Target, a DUF503 domain-containing protein from Eubacteriales (the sequence may be one domain of it): MYIQAVKLTFKAEWVSSLKEKRMIVKGLISKASNKFNIAVAEVENQDIHTLITIGFCCISNSAVLCNSICDKVTDFLENNTDALLIETIREDDRLCESEF
Binder, the 91-residue minibinder used as the starting design: NPSLKDFSPAERHRYIAVFKTIKKLGKGRKAAKRVMKRMAEGSDMSDEQFDALVNGESFEQFLTELIQALEEGKSRSEIVAFLMEQAKKAQ

The two are predicted to dock like this:
Amino acid sequence: MYIQAVKLTFKAEWVSSLKEKRMIVKGLISKASNKFNIAVAEVENQDIHTLITIGFCCISNSAVLCNSICDKVTDFLENNTDALLIETIREDDRLCESEF
Amino acid sequence: NPSLKDFSPAERHRYIAVFKTIKKLGKGRKAAKRVMKRMAEGSDMSDEQFDALVNGESFEQFLTELIQALEEGKSRSEIVAFLMEQAKKAQ
């Protein structure tokens, strides 16, 4: 079993309130979760209205497919906001079968 | 040929903030291309023209001029004309 987790930080310099930011974040998360079979949430910077930090993860039996899905989700999120992607942190892992 | 609908004040403010952030970070040519294509939606600009703008050696100076034109209140049609002129110079 292959797992990949991605953390994306976007800069939204025009955003003037936490209320405005939360609407943007909610829209992005909703669109991504509707299109992809992923877990997705705002994971950091909830109290900073000019920063959006979204984490997502995928699971597959293929490392290549896991990477492909993560690339597509990243491109999708970038294409669905004017906020600038300033940081991408990606961690992959492999969970082996139990011995029996 | 057709008039483009001008920027709303909110759109203009957002685009200025985006391009200023790209310039400050000194990277983001791919993001700049994507945002310029959205900004110029409805124009007849080609993908090659956008590539010429973002891959040019003078990209930082181009962003400076683009930001200034937006801040001066240039219309969407005037901005597209500016982008086309700059793409020609970069080719």

The site lay on a mixed surface of the target. Its strands supplied Lys11 and the run Leu84, Leu85, Ile86 and Glu87; its loops supplied Glu13, Trp14, Thr81, Asp82 and Ala83; its helices supplied Asp75, Glu78 and Asn79. It therefore offered an aromatic ring, a greasy strip and several acidic groups. The starting binder met it with two helices. On helix 1, His13, Arg14, Ala17 and Val18 lay against the target's Trp14, Thr21 reached Lys11 and Glu13, and Ile22 touched Leu84. On helix 2, Lys30, Arg34 and Arg38 formed salt bridges with the target's Asp75, Glu78 and Asp82 respectively. Every structure, contact, gain and loss described here was computed, and none was measured. Each design changed the running best, which at first was the starting binder.

The first design carried Leu25Phe. Leu25 sat on helix 1 of the binder and made only slight contact with the target's Leu84 and Ile86. The Leu25Phe variant's grip on the target was predicted to be about as tight as before, so the starting binder remained the running best. In the model, Phe25 lay firmly against both Leu84 and Ile86. The larger aromatic side chain probably explains the fuller contact, but the contacts do not explain why this brought no predicted gain.

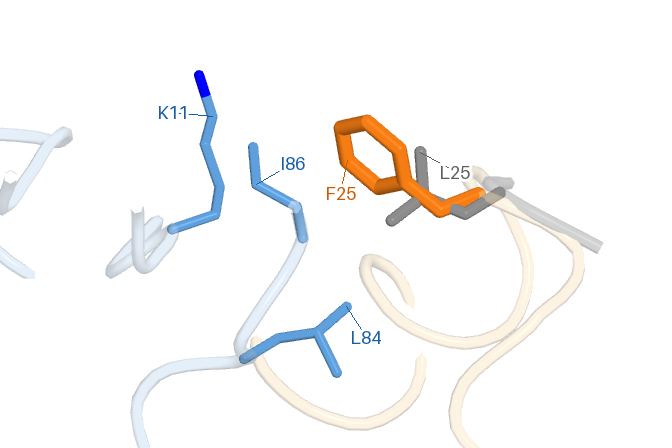
Close-up of Leu25Phe in the binder, with the old side chain in gray, the new one in orange and the target's Lys11, Leu84 and Ile86 in blue. The close-ups each come from a single predicted structure, whose polar contacts are dashed; the description keeps to bonds found in a majority of the models.

The next design carried Ala17Pro. Ala17, also on helix 1, was a small residue that fitted against the target's Glu13 and Trp14. With Ala17Pro in place, the binder was predicted to underperform the running best, and the change was dropped. The model gave no reliable placement for the variant on the target, so no new contacts could be read. A likely reason is that proline disrupts helices, and this one carried much of the interface.

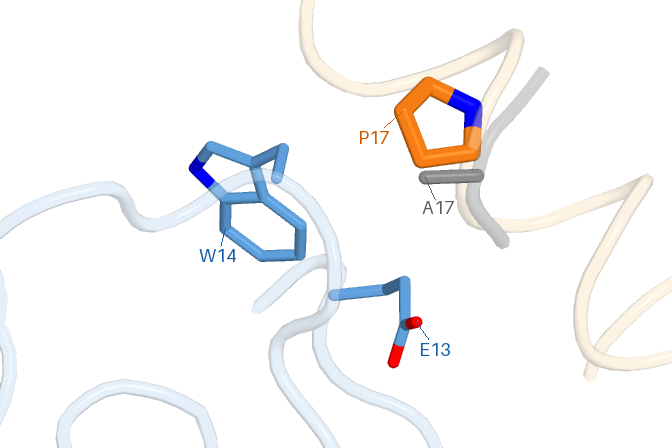
Close-up of Ala17Pro in the binder, with the target's Glu13 and Trp14.

Arg14Met came next. Arg14 of the binder, on helix 1, lay against the target's Trp14 and Asp82 and formed a salt bridge with Asp82. In terms of predicted binding, Arg14Met was a step backward from the running best, and it was not kept. The variant's position on the target could not be modelled with confidence. Methionine is long and flexible but carries no charge, so the loss of the pairing with Asp82 is the probable cause.

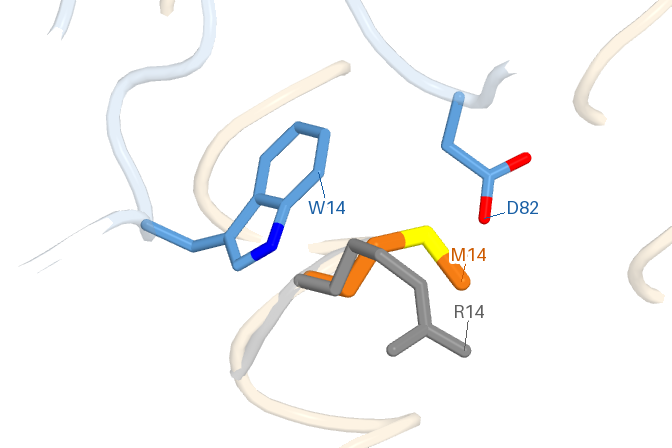
Close-up of Arg14Met in the binder, laid onto the earlier design's pose, with the target's Trp14 and Asp82.

The following design carried Val18Asn. Val18, on helix 1, packed against the target's Trp14 and Asp82. The Val18Asn binder was predicted to be on par with the running best, which stayed as it was. Asn18 exchanged the greasy contact for a hydrogen bond from its side chain to the backbone of Asp82. Elsewhere, the binder's Arg38 gained a hydrogen bond to the backbone of Glu78, while Ala17 lost its contact with Trp14 and Arg34 lost its packing against Asn79. The new polar contacts may have roughly offset the lost packing.

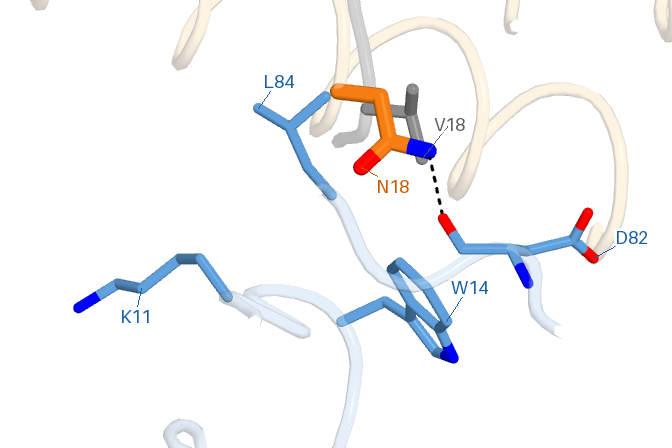
Close-up of Val18Asn in the binder, with the target's Lys11, Trp14, Asp82 and Leu84.

Arg14Pro returned to the arginine that packed on the target's Trp14 and paired with Asp82. The Arg14Pro variant's grip on the target was predicted to be looser than before, and the running best did not change. Again the model offered no pose that could be trusted. Proline removed the positive charge and was also poorly suited to a helix; either could account for the loss, and this design cannot separate them.

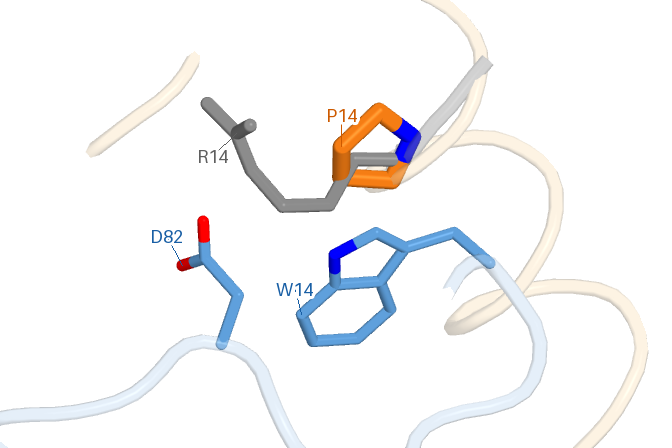
Close-up of Arg14Pro in the binder, laid onto the earlier design's pose, with the target's Trp14 and Asp82.

Arg34Leu moved to helix 2. Arg34 packed against the target's Glu78 and Asn79 and formed a salt bridge with Glu78. With Arg34Leu in place, the binder was predicted to underperform the running best, and the arginine was retained. No dependable arrangement of the two proteins emerged. Leucine can neither pair with an acid nor form side-chain hydrogen bonds, so it was probably a poor match for this polar, acidic part of the target.

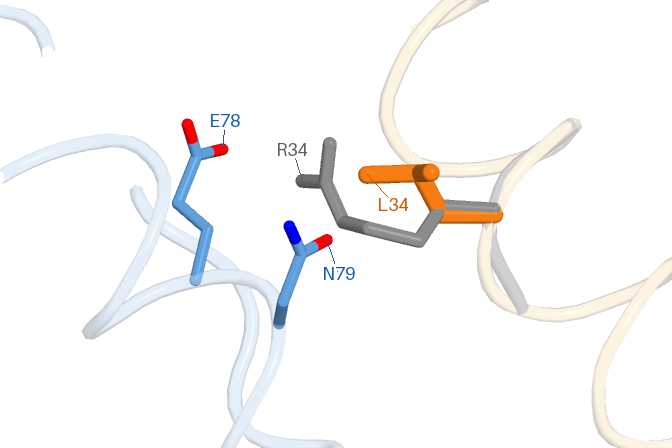
Close-up of Arg34Leu in the binder, laid onto the earlier design's pose, with the target's Glu78 and Asn79.

Lys30Val concerned the same helix. Lys30 made one recorded contact, a salt bridge with the target's Asp75. In terms of predicted binding, Lys30Val was neither a gain nor a loss relative to the running best, so the starting binder was still carried forward. Val30 made no lasting contact with the target. The single salt bridge therefore seems to have contributed little in this version of the binder.

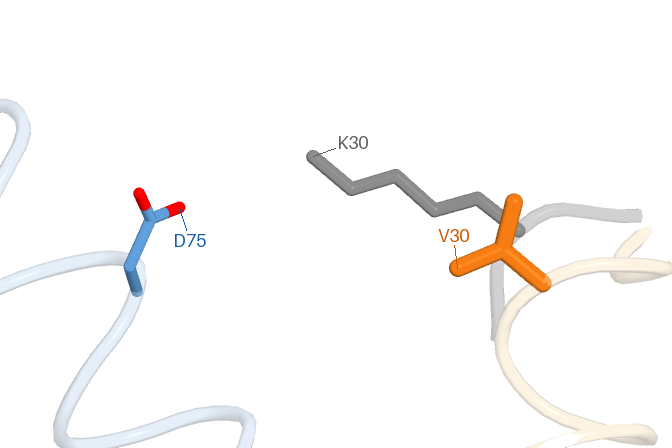
Close-up of Lys30Val in the binder, with the target's Asp75.

Arg14Thr tried a small polar residue in place of the arginine that touched the target's Trp14 and Asp82. The Arg14Thr binder was predicted to be looser than the running best, and it was set aside. The model could not settle on a placement for it. Threonine is polar but much shorter than arginine and uncharged, so it could not replace the salt bridge with Asp82, which probably mattered.

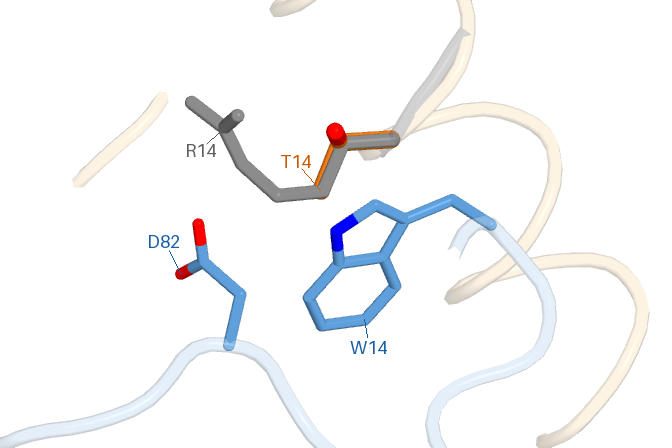
Close-up of Arg14Thr in the binder, laid onto the earlier design's pose, with the target's Trp14 and Asp82.

Ala31Leu changed a small residue on helix 2 that only grazed the target's Leu84. The Ala31Leu variant's grip on the target was predicted to be much tighter than before, and this design became the running best. Leu31 packed against Leu84 and Asp82. Other contacts shifted too: the side chain of Lys27 gained a hydrogen bond to the backbone of Ile86, and that of Arg34 gained hydrogen bonds to Asn79 and to the backbone of Thr81. In exchange, Arg34 lost its packing and salt bridge with Glu78, and Arg38 lost a hydrogen bond to the backbone of Thr81. The larger greasy side chain probably helped by covering more of Leu84.

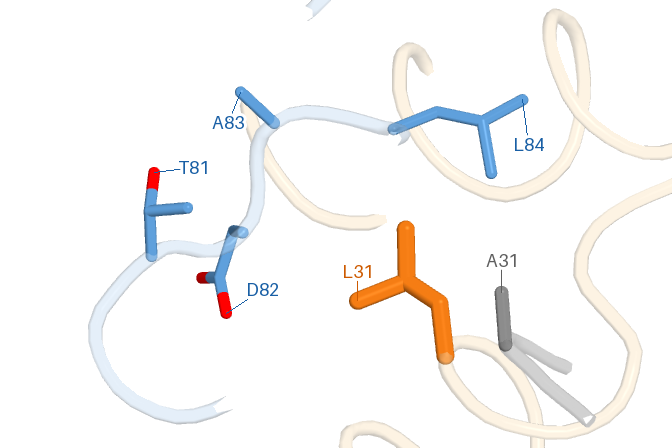
Close-up of Ala31Leu in the binder, with the target's Thr81, Asp82, Ala83 and Leu84.

Arg14Asp was made in the Ala31Leu binder, where Arg14 still packed on the target's Trp14 and Asp82 and held its salt bridge with Asp82. With Arg14Asp in place, the binder was predicted to fall far short of the running best, and the change was rejected. No credible pose was obtained. The change reversed the charge at this position, so an acid facing the target's own Asp82 would be expected to repel it rather than pair with it.

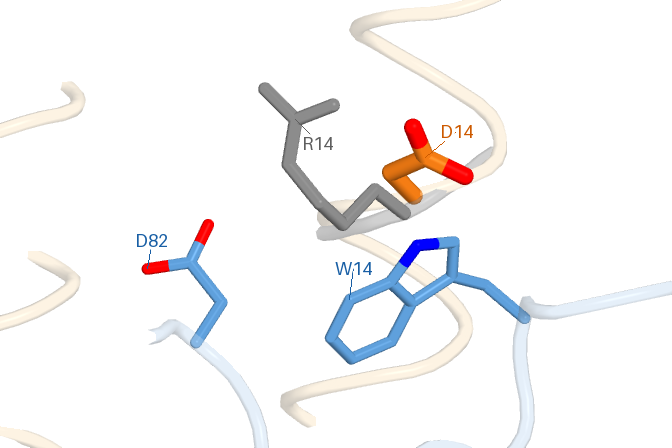
Close-up of Arg14Asp in the binder, laid onto the earlier design's pose, with the target's Trp14 and Asp82.

Lys30Leu revisited helix 2 in the new background. There, Lys30 formed salt bridges with both Asp75 and Glu78 of the target, rather than with Asp75 alone. In terms of predicted binding, Lys30Leu was a step backward from the running best, and the lysine stayed. Leu30 found no steady partner on the target. Loss of the positive charge is the likely reason, and it may have cost more here than in the starting binder because two acids were involved.

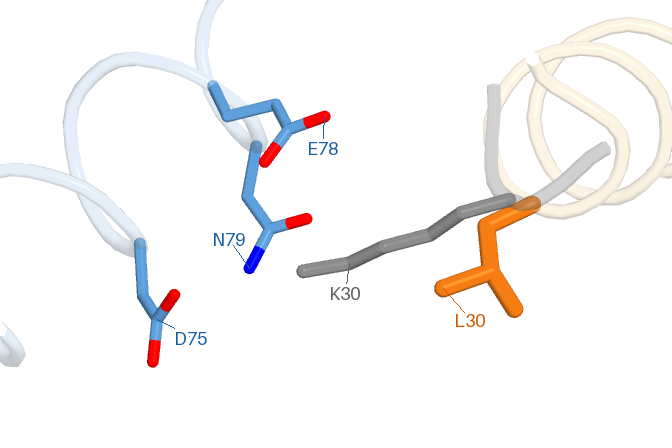
Close-up of Lys30Leu in the binder, with the target's Asp75, Glu78 and Asn79.

Ala10Glu altered a position near the start of helix 1 that had no steady contact with the target. The Ala10Glu binder was predicted to be on par with the running best, which was left unchanged. Glu10 made no steady contact either. With neither residue engaged at the interface, a neutral result is unsurprising.

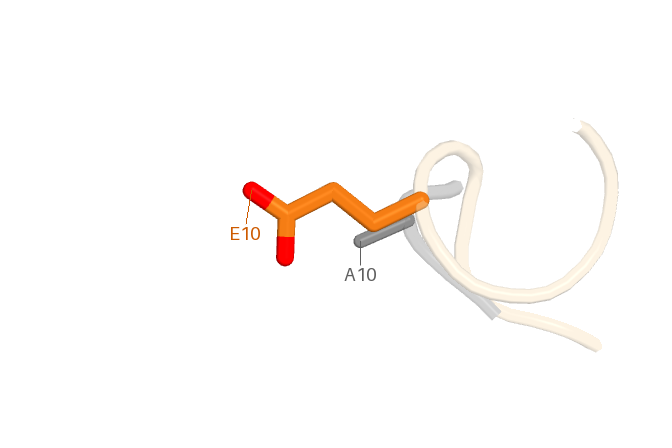
Close-up of Ala10Glu in the binder, where no target residue is close enough to be drawn.

Arg38Leu removed the helix 2 arginine that formed a salt bridge with the target's Asp82. The Arg38Leu variant's grip on the target was predicted to be far looser than before, and Arg38 was kept. The model no longer placed the binder with any certainty. Leucine offers no charge to pair with Asp82, which probably accounts for at least part of this large loss.

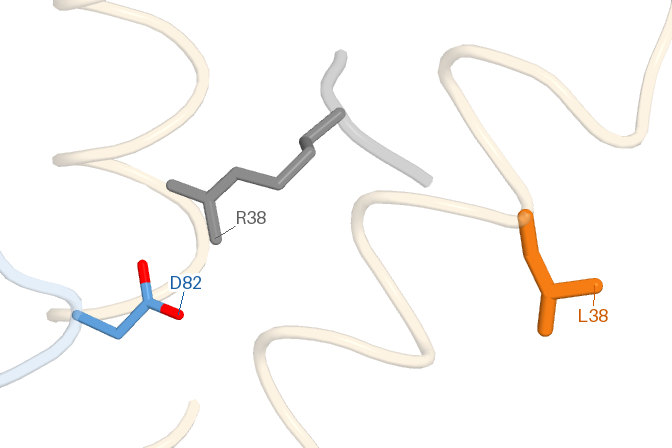
Close-up of Arg38Leu in the binder, laid onto the earlier design's pose, with the target's Asp82.

Lys30Ile again replaced the lysine that bridged to the target's Asp75 and Glu78 in the running best. With Lys30Ile in place, the binder was predicted to underperform the running best, and the change was not adopted. Ile30 made no stable contact with the target. Like leucine, isoleucine is uncharged and greasy, so it probably had nothing to offer the two acids.

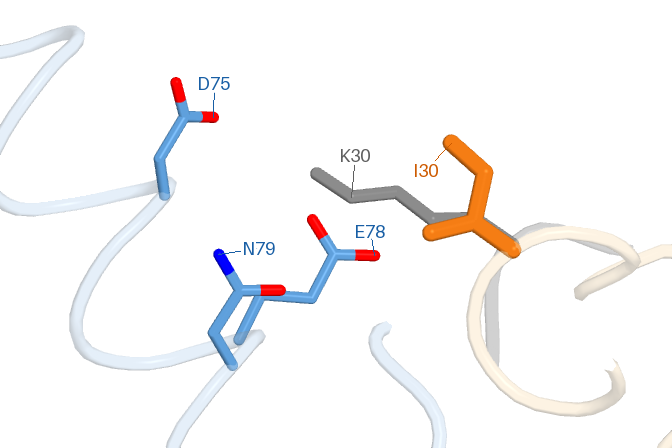
Close-up of Lys30Ile in the binder, with the target's Asp75, Glu78 and Asn79.

Thr21Asp affected a helix 1 residue that, in the running best, packed against Lys11, Glu13 and Leu84 of the target. In terms of predicted binding, Thr21Asp was a step backward from the running best, so Thr21 was retained. Asp21 did form a salt bridge with Lys11, but it also brought a negative charge close to Glu13 and lost the contact with Leu84. In addition, the binder's Lys24 now sat near Lys11, placing two positive charges close together. These unfavorable contacts probably outweighed the new salt bridge.

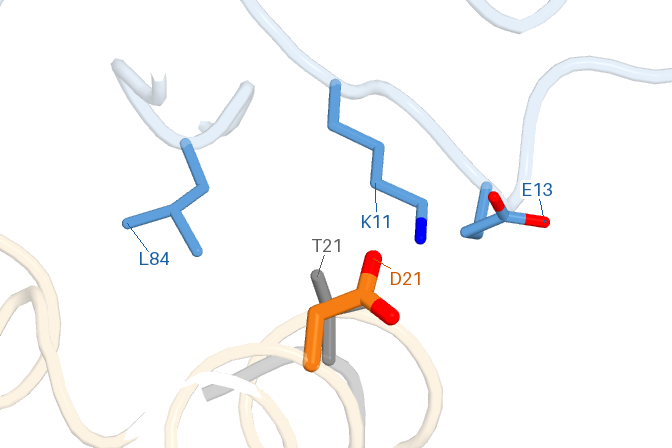
Close-up of Thr21Asp in the binder, with the target's Lys11, Glu13 and Leu84.

Leu25Phe was then tried again, this time in the binder carrying Ala31Leu. Leu25 still made only light contact with the target's Leu84 and Ile86. The Leu25Phe binder was now predicted to be tighter than the running best, and it took over that role, carrying both changes. Phe25 packed against Leu84 and Ile86, and Lys27 added packing against Ile86. The larger aromatic surface suits this greasy strip. The same change had been neutral without Leu31, so its predicted benefit appears to depend on the surrounding binder, though the contacts do not show exactly how.

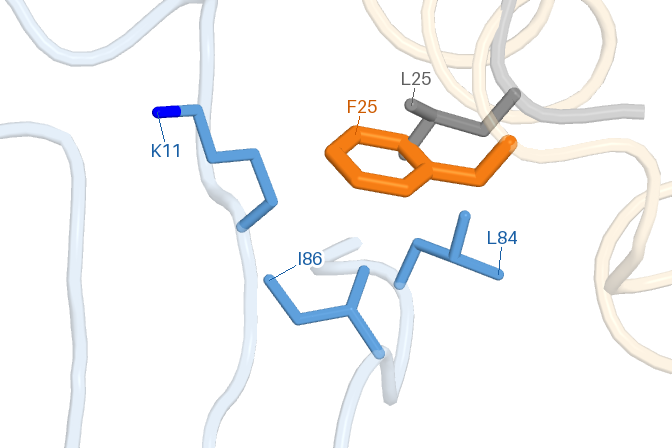
Close-up of Leu25Phe in the binder carrying Ala31Leu, with the target's Lys11, Leu84 and Ile86.

Lys5Glu lay in the loop before helix 1, where Lys5 had no steady contact with the target. The Lys5Glu variant's grip on the target was predicted to be no tighter or looser than before, and the running best stood. Glu5 also stayed clear of the target. The binder's Lys30 gained a hydrogen bond to Asn79, but this came with no predicted improvement.

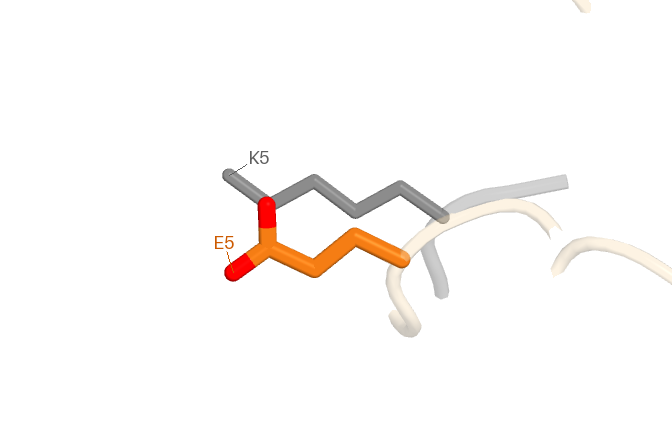
Close-up of Lys5Glu in the binder, where no target residue is close enough to be drawn.

Glu57Pro changed another loop residue without a steady target contact. With Glu57Pro in place, the binder was predicted to match the running best, and the change was not carried forward. Pro57 likewise made no steady contact. Its distance from the interface is the simplest explanation for the neutral result.

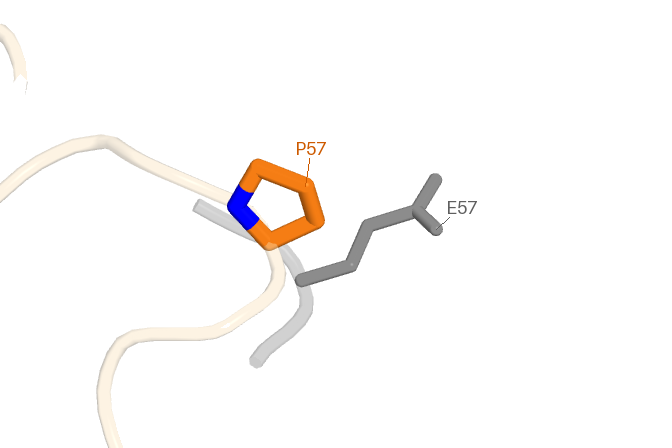
Close-up of Glu57Pro in the binder, where no target residue is close enough to be drawn.

The overall best was therefore the binder carrying Ala31Leu and Leu25Phe, predicted to bind far better than the starting design.

Final binder: NPSLKDFSPAERHRYIAVFKTIKKFGKGRKLAKRVMKRMAEGSDMSDEQFDALVNGESFEQFLTELIQALEEGKSRSEIVAFLMEQAKKAQ

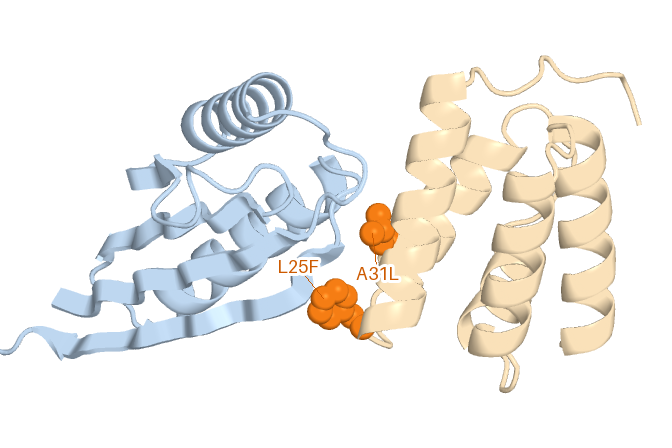
The whole final complex, with the target in pale blue, the binder in pale orange and the side chains that differ from the start, Phe25 and Leu31, as orange spheres.

The predictions favor a binder that joins greasy contacts at the center of this site to positive charges around them. The target's Leu84 and Ile86 called for large nonpolar side chains. Leucine at binder position 31 gave the largest predicted gain, and phenylalanine at 25 added to it only once Leu31 was present. Ile22 also touched Leu84 but was never varied.

The target's Asp82 favored arginine at binder positions 14 and 38. At 14, methionine, proline, threonine and aspartate were all predicted to be worse, and aspartate, which reversed the charge, fared especially badly. At 38, leucine was the only replacement tried, and its predicted loss was large. Arg34 also appears worth keeping, although only leucine was tested there, and only in the starting binder. In the final model its side chain made hydrogen bonds to Asn79 and to the backbone of Glu78 and Thr81.

Position 30 calls for more caution. Lysine was favored over leucine and isoleucine once Leu31 was in place, yet valine cost nothing in the starting binder. Near the target's Trp14, position 18 tolerated either valine or asparagine, while position 17 is best kept free of proline. At position 21, threonine was preferred to aspartate, whose salt bridge with Lys11 came with a negative charge beside Glu13.

The predictions therefore advise against acids facing Asp82 or Glu13, against greasy replacements for the arginines that meet the target's polar and acidic groups, and against proline within helix 1. Changes at positions 5, 10 and 57, away from the target, made little predicted difference.